# Side-chain changes in a nanobody against a TF-B3 domain-containing protein

The target is a TF-B3 domain-containing protein from Malvoideae.

Target sequence: MSMISKQLTKSDIEKSLLMPTDSFGTFPVPFEGDPFFNVTAVDGTGKAWDFPCFVQPSEGIVSVGWLRFLSGKDVRAGDTVFLHRKPMDDGGGDLTASAKLKIEVKRKIRLMGEDIWAVLQ

Starting nanobody binder, numbered sequentially along the chain: EVQLLESGGGLVQPGGSLRLSCAASGFTISDYTMSWVRQAPGKGPEWVSGIDGIEDLPYYADSVKGRFTISRDNSKNTLYLQMNSLRAEDTAVYYCARYRSPSGGSSGTIDYRGQGTLVTVSS

Modelled complex:
């Protein structure tokens, strides 16, 4: 099980989340030159979200369309997104199975002399 | 029945402009990720531009960024590609394509495309 985290920039909050191309693992056979794919991720409440993703191979990044996910969560630059990527064994038996991820955005806060992560909802 | 009907192609001089249209029927265009894909004579398909079905955000290939603008008019169920500052290398048949999933497909999962409209950029 692997985890990836990123401290969010203003652009990530206002436009698209930029992640390294390997953040989402290997996907089914690509369309020739087609940069779009989708990723399903589950948040901390168990809700599933579909994210449109756009690959920029020359830059080694993926743009993730996530503004609907951010709506109502008061996420700000400096907050951190956490992605828990499951191993390649998905267990679903689907011919076109997608990687499954858990996604959370957290803010580091100081509480009673300790730093803790607060999940933004 | 899903149908995609491209129009607006033609012959234009370098530096000129064209607007391509793709009229959709059998589905609501705003519910799906849509792309323009082009194919030049003797070459494989090249992705040009897309607009996602969730965030409604536009995306562009580096070769057209700053010159082309993708949009859609949901009241007319139509996708557009405004092409400015056209170059000879933009010569191709342009196809409107729908992705299987509203959020986009897994790579390679375009499920419908039209017959295409020819754009020729020549002196």

All structures and effects on binding are computed, not measured, and reflect how a structure prediction model judges the interface.

## Trial 1: arginine in place of Ser103, alanine in place of Gly108

In the binder's CDR3, Ser103 grazes target Asn38 and Asp50, and Gly108 grazes target Val29, Pro30 and Asp34. Predicted affinity is essentially unchanged, so the starting design remains the parent, the running best on which changes are made. Ala108 meets target Phe37 and the binder's Gly105 backbone hydrogen-bonds to target Thr40, while Arg103 finds no lasting partner.

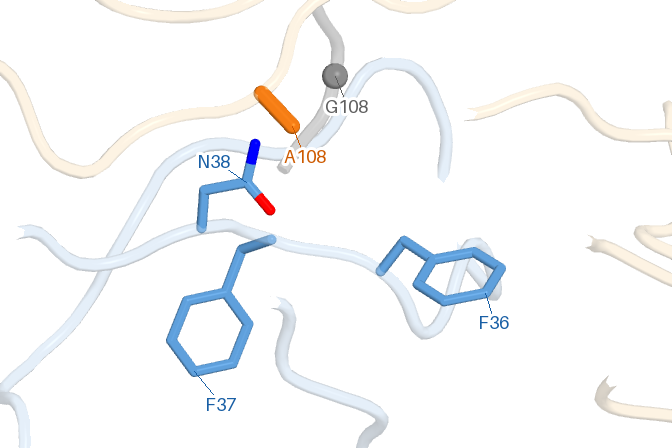
Alanine (orange) in place of Gly108 (gray, old binder overlaid on the new pose), with target Phe36, Phe37 and Asn38 in blue. The close-ups each come from a single predicted structure, whose polar contacts are dashed; the text counts only contacts that most of the models share.

## Trial 2: serine in place of Gly50

Gly50, in CDR2, lies just within reach of target Phe36. The serine variant scores below the parent and is dropped. The model cannot place it reliably; possibly there is little room for a side chain here.

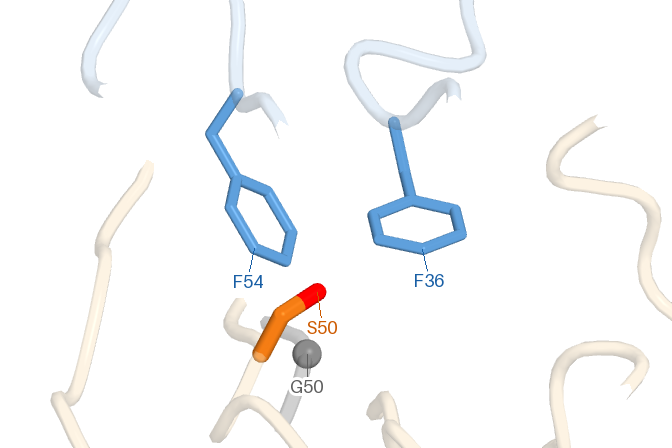
Serine in place of Gly50, with target Phe36 and Phe54.

## Trial 3: valine in place of Ile54, aspartate in place of Ser106, threonine in place of Ile110

Ile54 of CDR2 rests on target Pro52, and its backbone hydrogen-bonds to target Arg68. In CDR3, Ser106 skims the target and Ile110 lies against target Phe31. The predicted effect is negative, and the parent stays. The pose is uncertain, though trimming both isoleucines may sacrifice useful nonpolar surface.

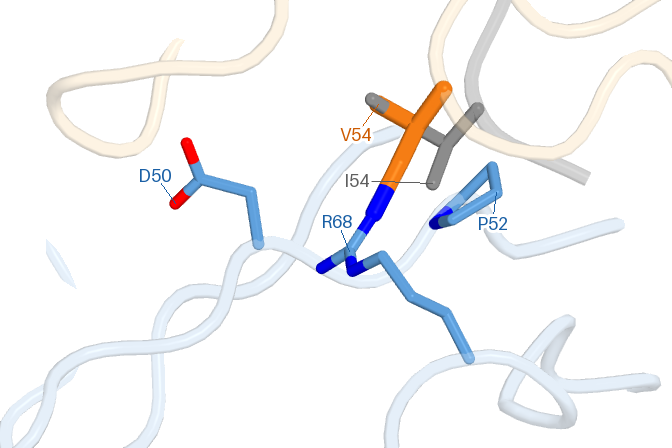
Valine in place of Ile54, with target Asp50, Pro52 and Arg68.

## Trial 4: phenylalanine in place of Tyr59, tryptophan in place of Tyr99, tyrosine in place of Ser107

Tyr59 of CDR2 contacts target Phe36 and Phe54. In CDR3, Tyr99 touches target Phe36 and hydrogen-bonds to target Asp34, while Ser107 makes only glancing contacts. The variant is inferior by the score and is discarded. Without a dependable pose, the lost hydroxyls and added bulk are equally plausible causes.

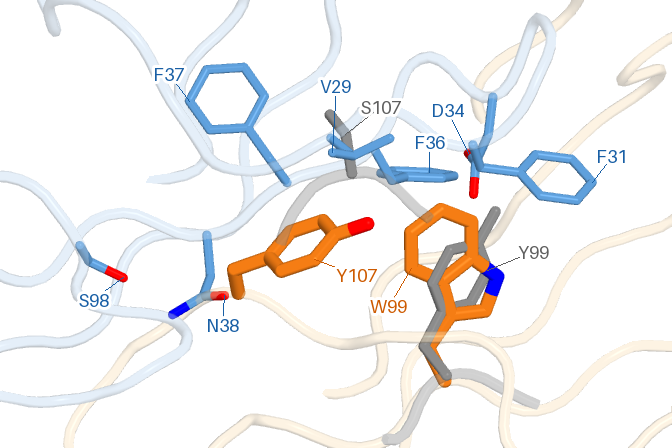
Tyrosine in place of Ser107 and tryptophan in place of Tyr99, overlaid on the earlier pose near target Phe31, Asp34, Phe36 and Phe37.

## Trial 5: tyrosine in place of Ser101

Ser101 of CDR3 only brushes target Asn38. With tyrosine, predicted affinity increases, and this design becomes the parent. The ring lies against target Phe37 and Asn38, and binder Glu55 gains contact with target Pro52. The larger side chain probably covers surface that serine cannot reach.

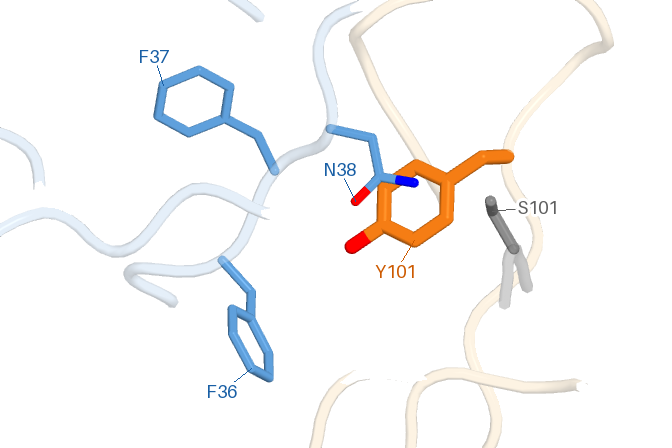
Tyrosine in place of Ser101, with target Phe36, Phe37 and Asn38.

## Trial 6: glutamate in place of Leu57, arginine in place of Ser103

Neither Leu57 of CDR2 nor Ser103 of CDR3 consistently touches the target. The variant scores far below the parent and is set aside. The new residues are no more engaged, so the contacts do not explain the drop.

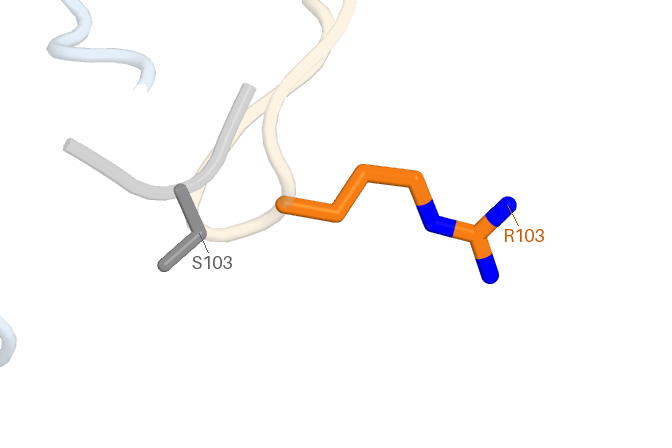
Arginine in place of Ser103, with the old binder overlaid on the new pose and no target residue near enough to draw.

## Trial 7: asparagine in place of Asp52, glutamine in place of Thr109

Asp52 of CDR2 sits against target Pro52, and Thr109 of CDR3 grazes target Pro30. Predicted affinity decreases, and neither change is kept. Both positions retain their contacts, but binder Ile54 and Glu55 leave target Pro52, and Ile54 also leaves target Asp50, suggesting that CDR2 sits less snugly.

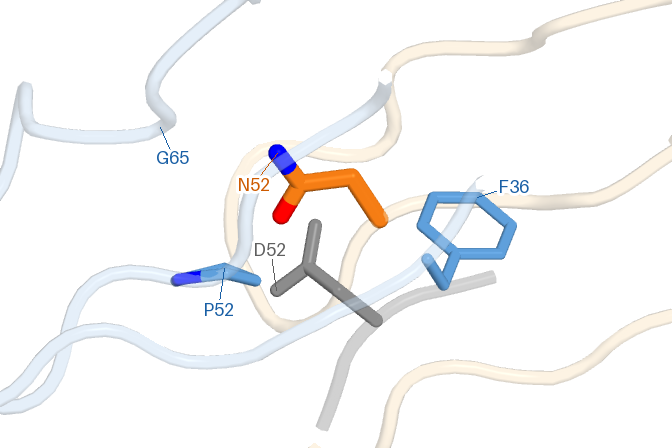
Asparagine in place of Asp52, with target Phe36, Pro52 and Gly65.

## Trial 8: serine in place of Thr33, leucine in place of Glu55, leucine in place of Ile110

Thr33 of CDR1 touches target Phe36, and Ile110 of CDR3 touches target Pro30 and Phe31. Glu55 of CDR2 hydrogen-bonds to the backbone of target Leu67 and Arg68. By the model, this variant is far less likely to bind, and the parent stands. No reliable pose emerges, but leucine cannot make glutamate's hydrogen bonds, which may contribute.

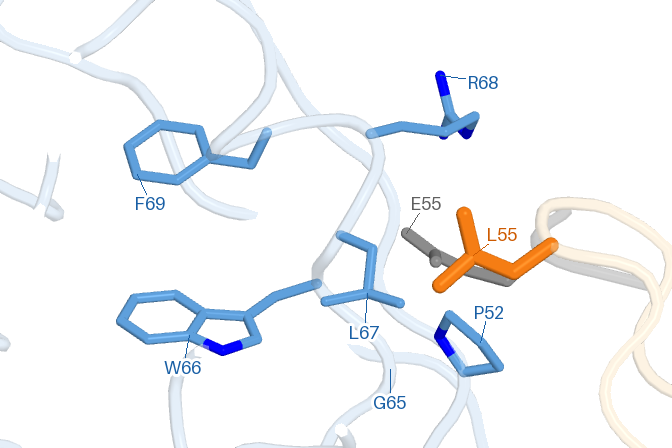
Leucine in place of Glu55, overlaid on the earlier pose near target Gly65, Trp66, Leu67 and Arg68.

## Trial 9: phenylalanine in place of both Asp52 and Gly105, proline in place of Ser107

Binder Asp52 contacts target Pro52. In CDR3, Gly105 skims target Asn38 and Thr40, and Ser107 rests on target Pro28. The variant is superior by the score and becomes the parent.

The pose shifts. Binder Phe52 settles among target Phe36, Pro52, Cys53, Phe54, Ser63 and Gly65, and binder Phe105 reaches target Phe24, Phe27, Pro28, Phe37 and Val39. Pro107 keeps serine's contact. Burying the rings in largely nonpolar patches is a likely benefit, although no change is tested alone.

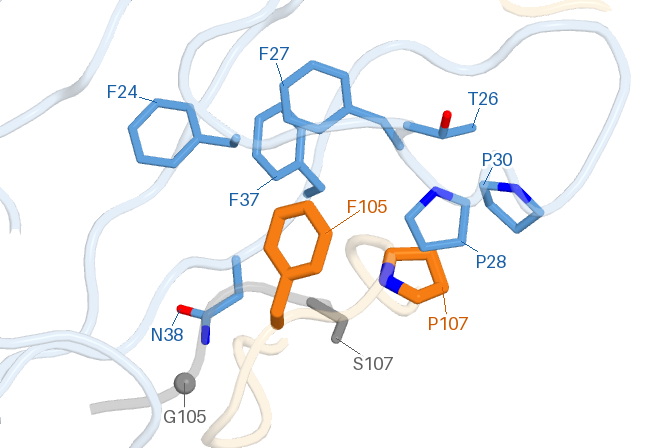
Phenylalanine in place of Gly105 and proline in place of Ser107 near target Phe24, Phe27, Pro28 and Phe37, with the old binder overlaid on the new pose.

## Trial 10: lysine in place of Glu55, phenylalanine in place of Tyr99

Binder Glu55 now hydrogen-bonds to the backbone of target Trp66 and Leu67, and binder Tyr99 still bonds to target Asp34. The predicted effect is strongly negative, so both changes are rejected. Lys55 touches only target Leu67, and Phe99 only target Phe36. The lost hydrogen bonds probably matter, though their shares cannot be separated.

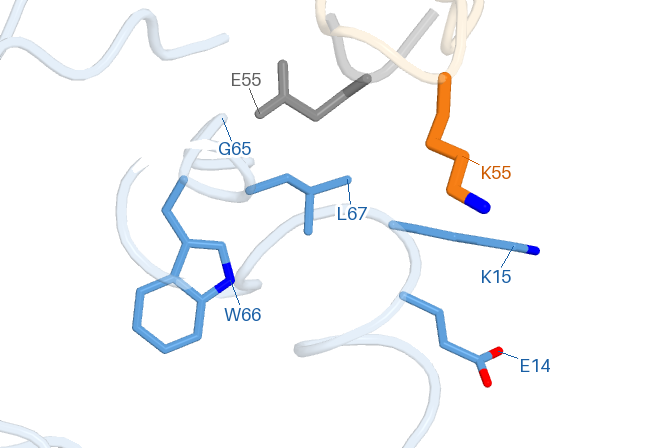
Lysine in place of Glu55, with target Lys15, Trp66 and Leu67.

## Trial 11: tyrosine in place of Ile54, arginine in place of Ser106, tryptophan in place of Gly108

Binder Ile54 leans on target Arg68, while binder Ser106 and Gly108 pair backbone to backbone with target Asn38 and Phe36, respectively. This variant scores below the parent, which is retained. The pairing survives and Tyr54 and Trp108 add contacts, but binder Tyr101 loses target Asn38 and Pro52. Trp108 now touches both, so it may be displacing that tyrosine.

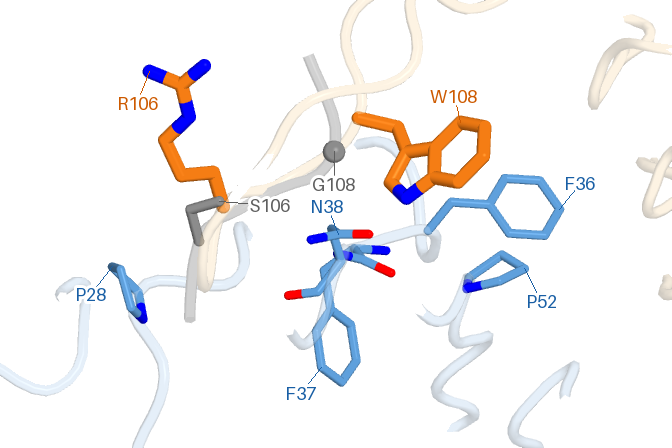
Tryptophan in place of Gly108 and arginine in place of Ser106, with target Phe36, Phe37, Asn38 and Pro52.

## Trial 12: glutamate in place of Leu57, arginine in place of Pro102

Binder Leu57 now contacts target Lys15 and Ser16, and the backbone of Pro102 in CDR3 hydrogen-bonds to target Asn38. The predicted effect is positive, and both changes carry forward. Arg102 keeps the backbone bond, binder Glu57 and Glu55 both touch target Lys15, and binder Tyr59 gains a hydrogen bond to target Ser16. Negative charge may suit that lysine, which position 57 does not reach in trial 6, but the arginine could also be responsible.

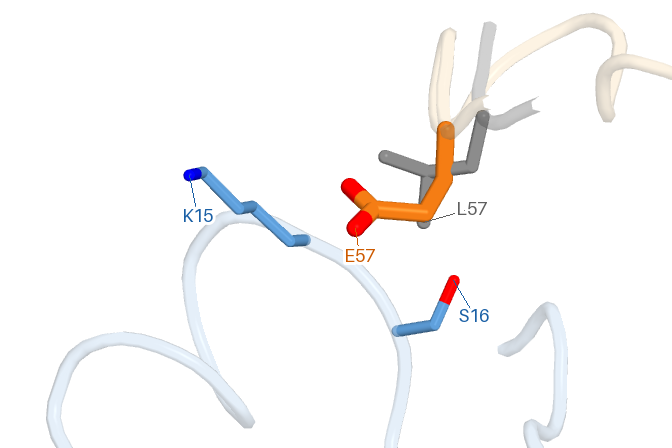
Glutamate in place of Leu57, with target Lys15 and Ser16.

## Trial 13: proline in place of Thr33, tyrosine in place of Phe105

Binder Thr33 touches target Phe36, and binder Phe105 lies on target Pro28, Phe37 and Val39. Predicted affinity decreases, leaving the parent in place. Pro33 adds target Pro52, and Tyr105 trades target Pro28 for Phe24 and Phe27. Binder Trp47, Tyr59 and Tyr101 all lose target Phe36, which may outweigh the gains.

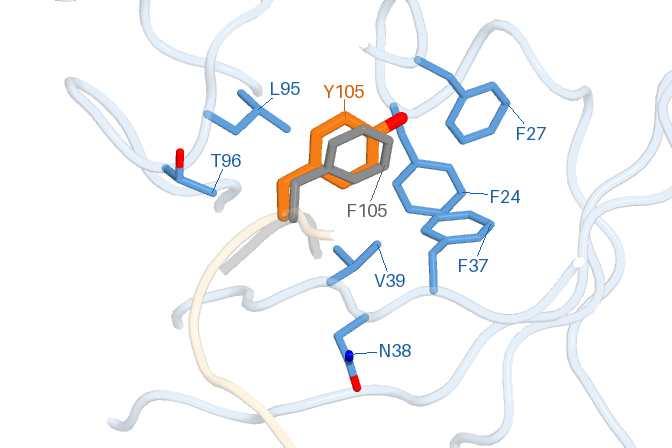
Tyrosine in place of Phe105, with target Phe24, Phe27, Phe37 and Val39.

## Trial 14: methionine in place of Thr33, histidine in place of Glu55

Binder Thr33 borders target Phe36, while binder Glu55 touches target Lys15 and bonds to the backbone of target Trp66 and Leu67. The pair is far inferior by the score and is not adopted. Met33 adds target Pro52, but His55 touches only target Leu67, and binder Phe52 loses part of its patch. Losing the carboxylate may loosen CDR2.

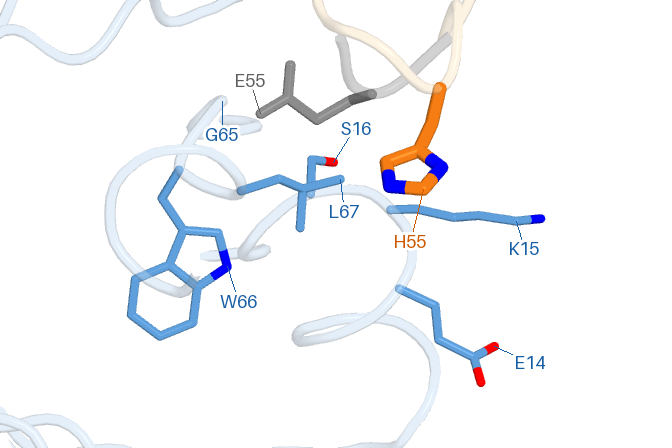
Histidine in place of Glu55, with target Lys15, Trp66 and Leu67.

## Trial 15: lysine in place of Ser103

In this parent, binder Ser103 hydrogen-bonds to target Asp50. Lysine makes the design less likely to bind, by the model, so serine stays. Lys103 only brushes target Asn38, Thr40 and Asp50, forming no salt bridge. In this pose, a short hydroxyl appears to fit better than a long cation.

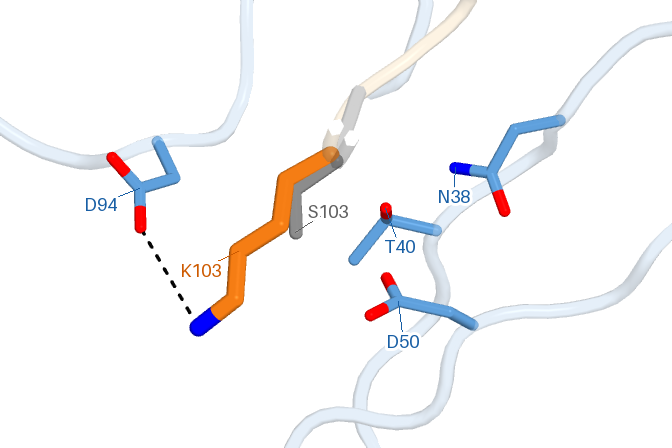
Lysine in place of Ser103, with target Asn38, Thr40 and Asp50.

## Trial 16: tyrosine in place of Thr33, isoleucine in place of Glu55

Binder Thr33 again starts against target Phe36, with binder Glu55 bonded to the target backbone. Predicted affinity decreases sharply, and the parent is kept. Tyr33 retains target Phe36, and Ile55 touches target Lys15 and Leu67 without hydrogen bonds. Nonpolar contact seems a poor substitute, though the bulkier Tyr33 may share the blame.

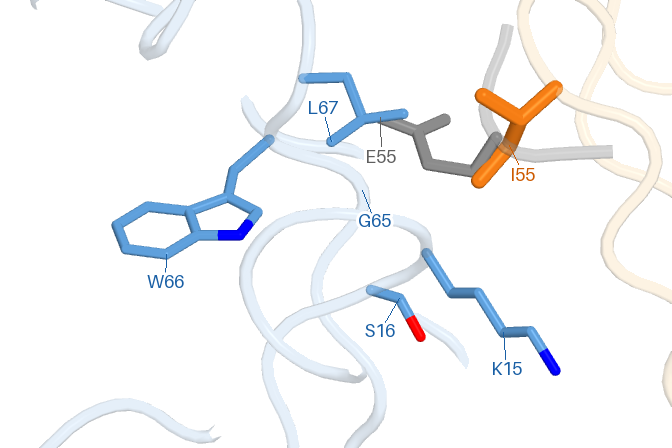
Isoleucine in place of Glu55, with target Lys15, Trp66 and Leu67.

## Trial 17: aspartate in place of Phe52, histidine in place of Tyr99, isoleucine in place of Tyr101

These binder rings all contact target Phe36, and Phe52 and Tyr101 also share target Pro52. The variant scores far below the parent and is discarded. Its placement is uncertain, but dismantling this aromatic cluster is a plausible cause.

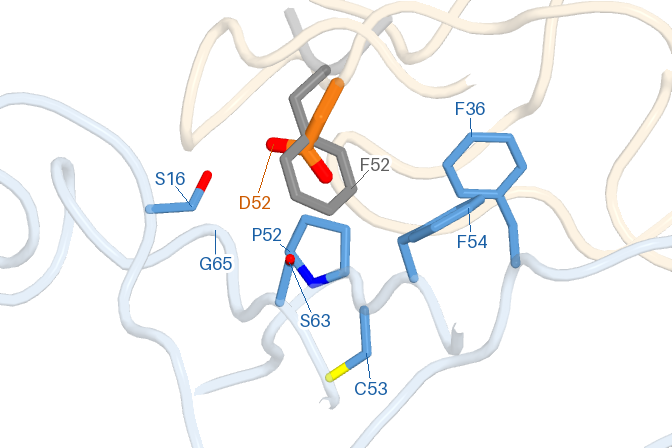
Aspartate in place of Phe52, overlaid on the earlier pose near target Phe36, Pro52 and Phe54.

## The final design and what the predictions favor

The best design comes from trial 12: EVQLLESGGGLVQPGGSLRLSCAASGFTISDYTMSWVRQAPGKGPEWVSGIFGIEDEPYYADSVKGRFTISRDNSKNTLYLQMNSLRAEDTAVYYCARYRYRSGFSPGTIDYRGQGTLVTVSS

It carries Phe52, Glu57, Tyr101, Arg102, Phe105 and Pro107, scores far above the start, and has a confidently predicted interface.

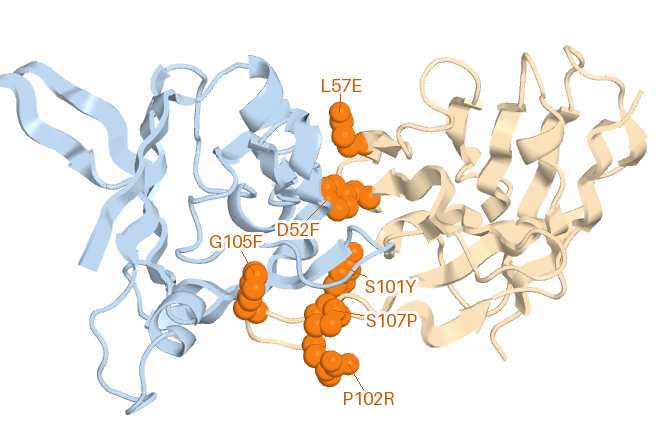
The final complex, with the target pale blue, the binder pale orange and side chains that differ from the start as orange spheres.

The predictions favor a binder that surrounds target Phe36 with aromatic rings, namely framework Trp47 and loop residues Phe52, Tyr59, Tyr99 and Tyr101, and sets Phe105 against target Pro28, Phe37 and Val39. Of the retained changes, only Tyr101 shows a benefit on its own.

They also favor specific polar groups on the binder: a carboxylate at 55 for the backbone of target Trp66 and Leu67, a tyrosine hydroxyl at 99 for target Asp34, serine at 103 for target Asp50, and possibly an acid at 57 beside target Lys15. The CDR3 backbone adds hydrogen bonds to target Phe36, Asn38 and Thr40.

The model argues most consistently against replacing binder Glu55: every such variant scores far lower, although each carries other changes. Serine at binder position 50 and lysine at 103 are each unfavorable alone, while replacing Thr33 or Tyr99, or placing tryptophan at 108, is disfavored in the combinations tried.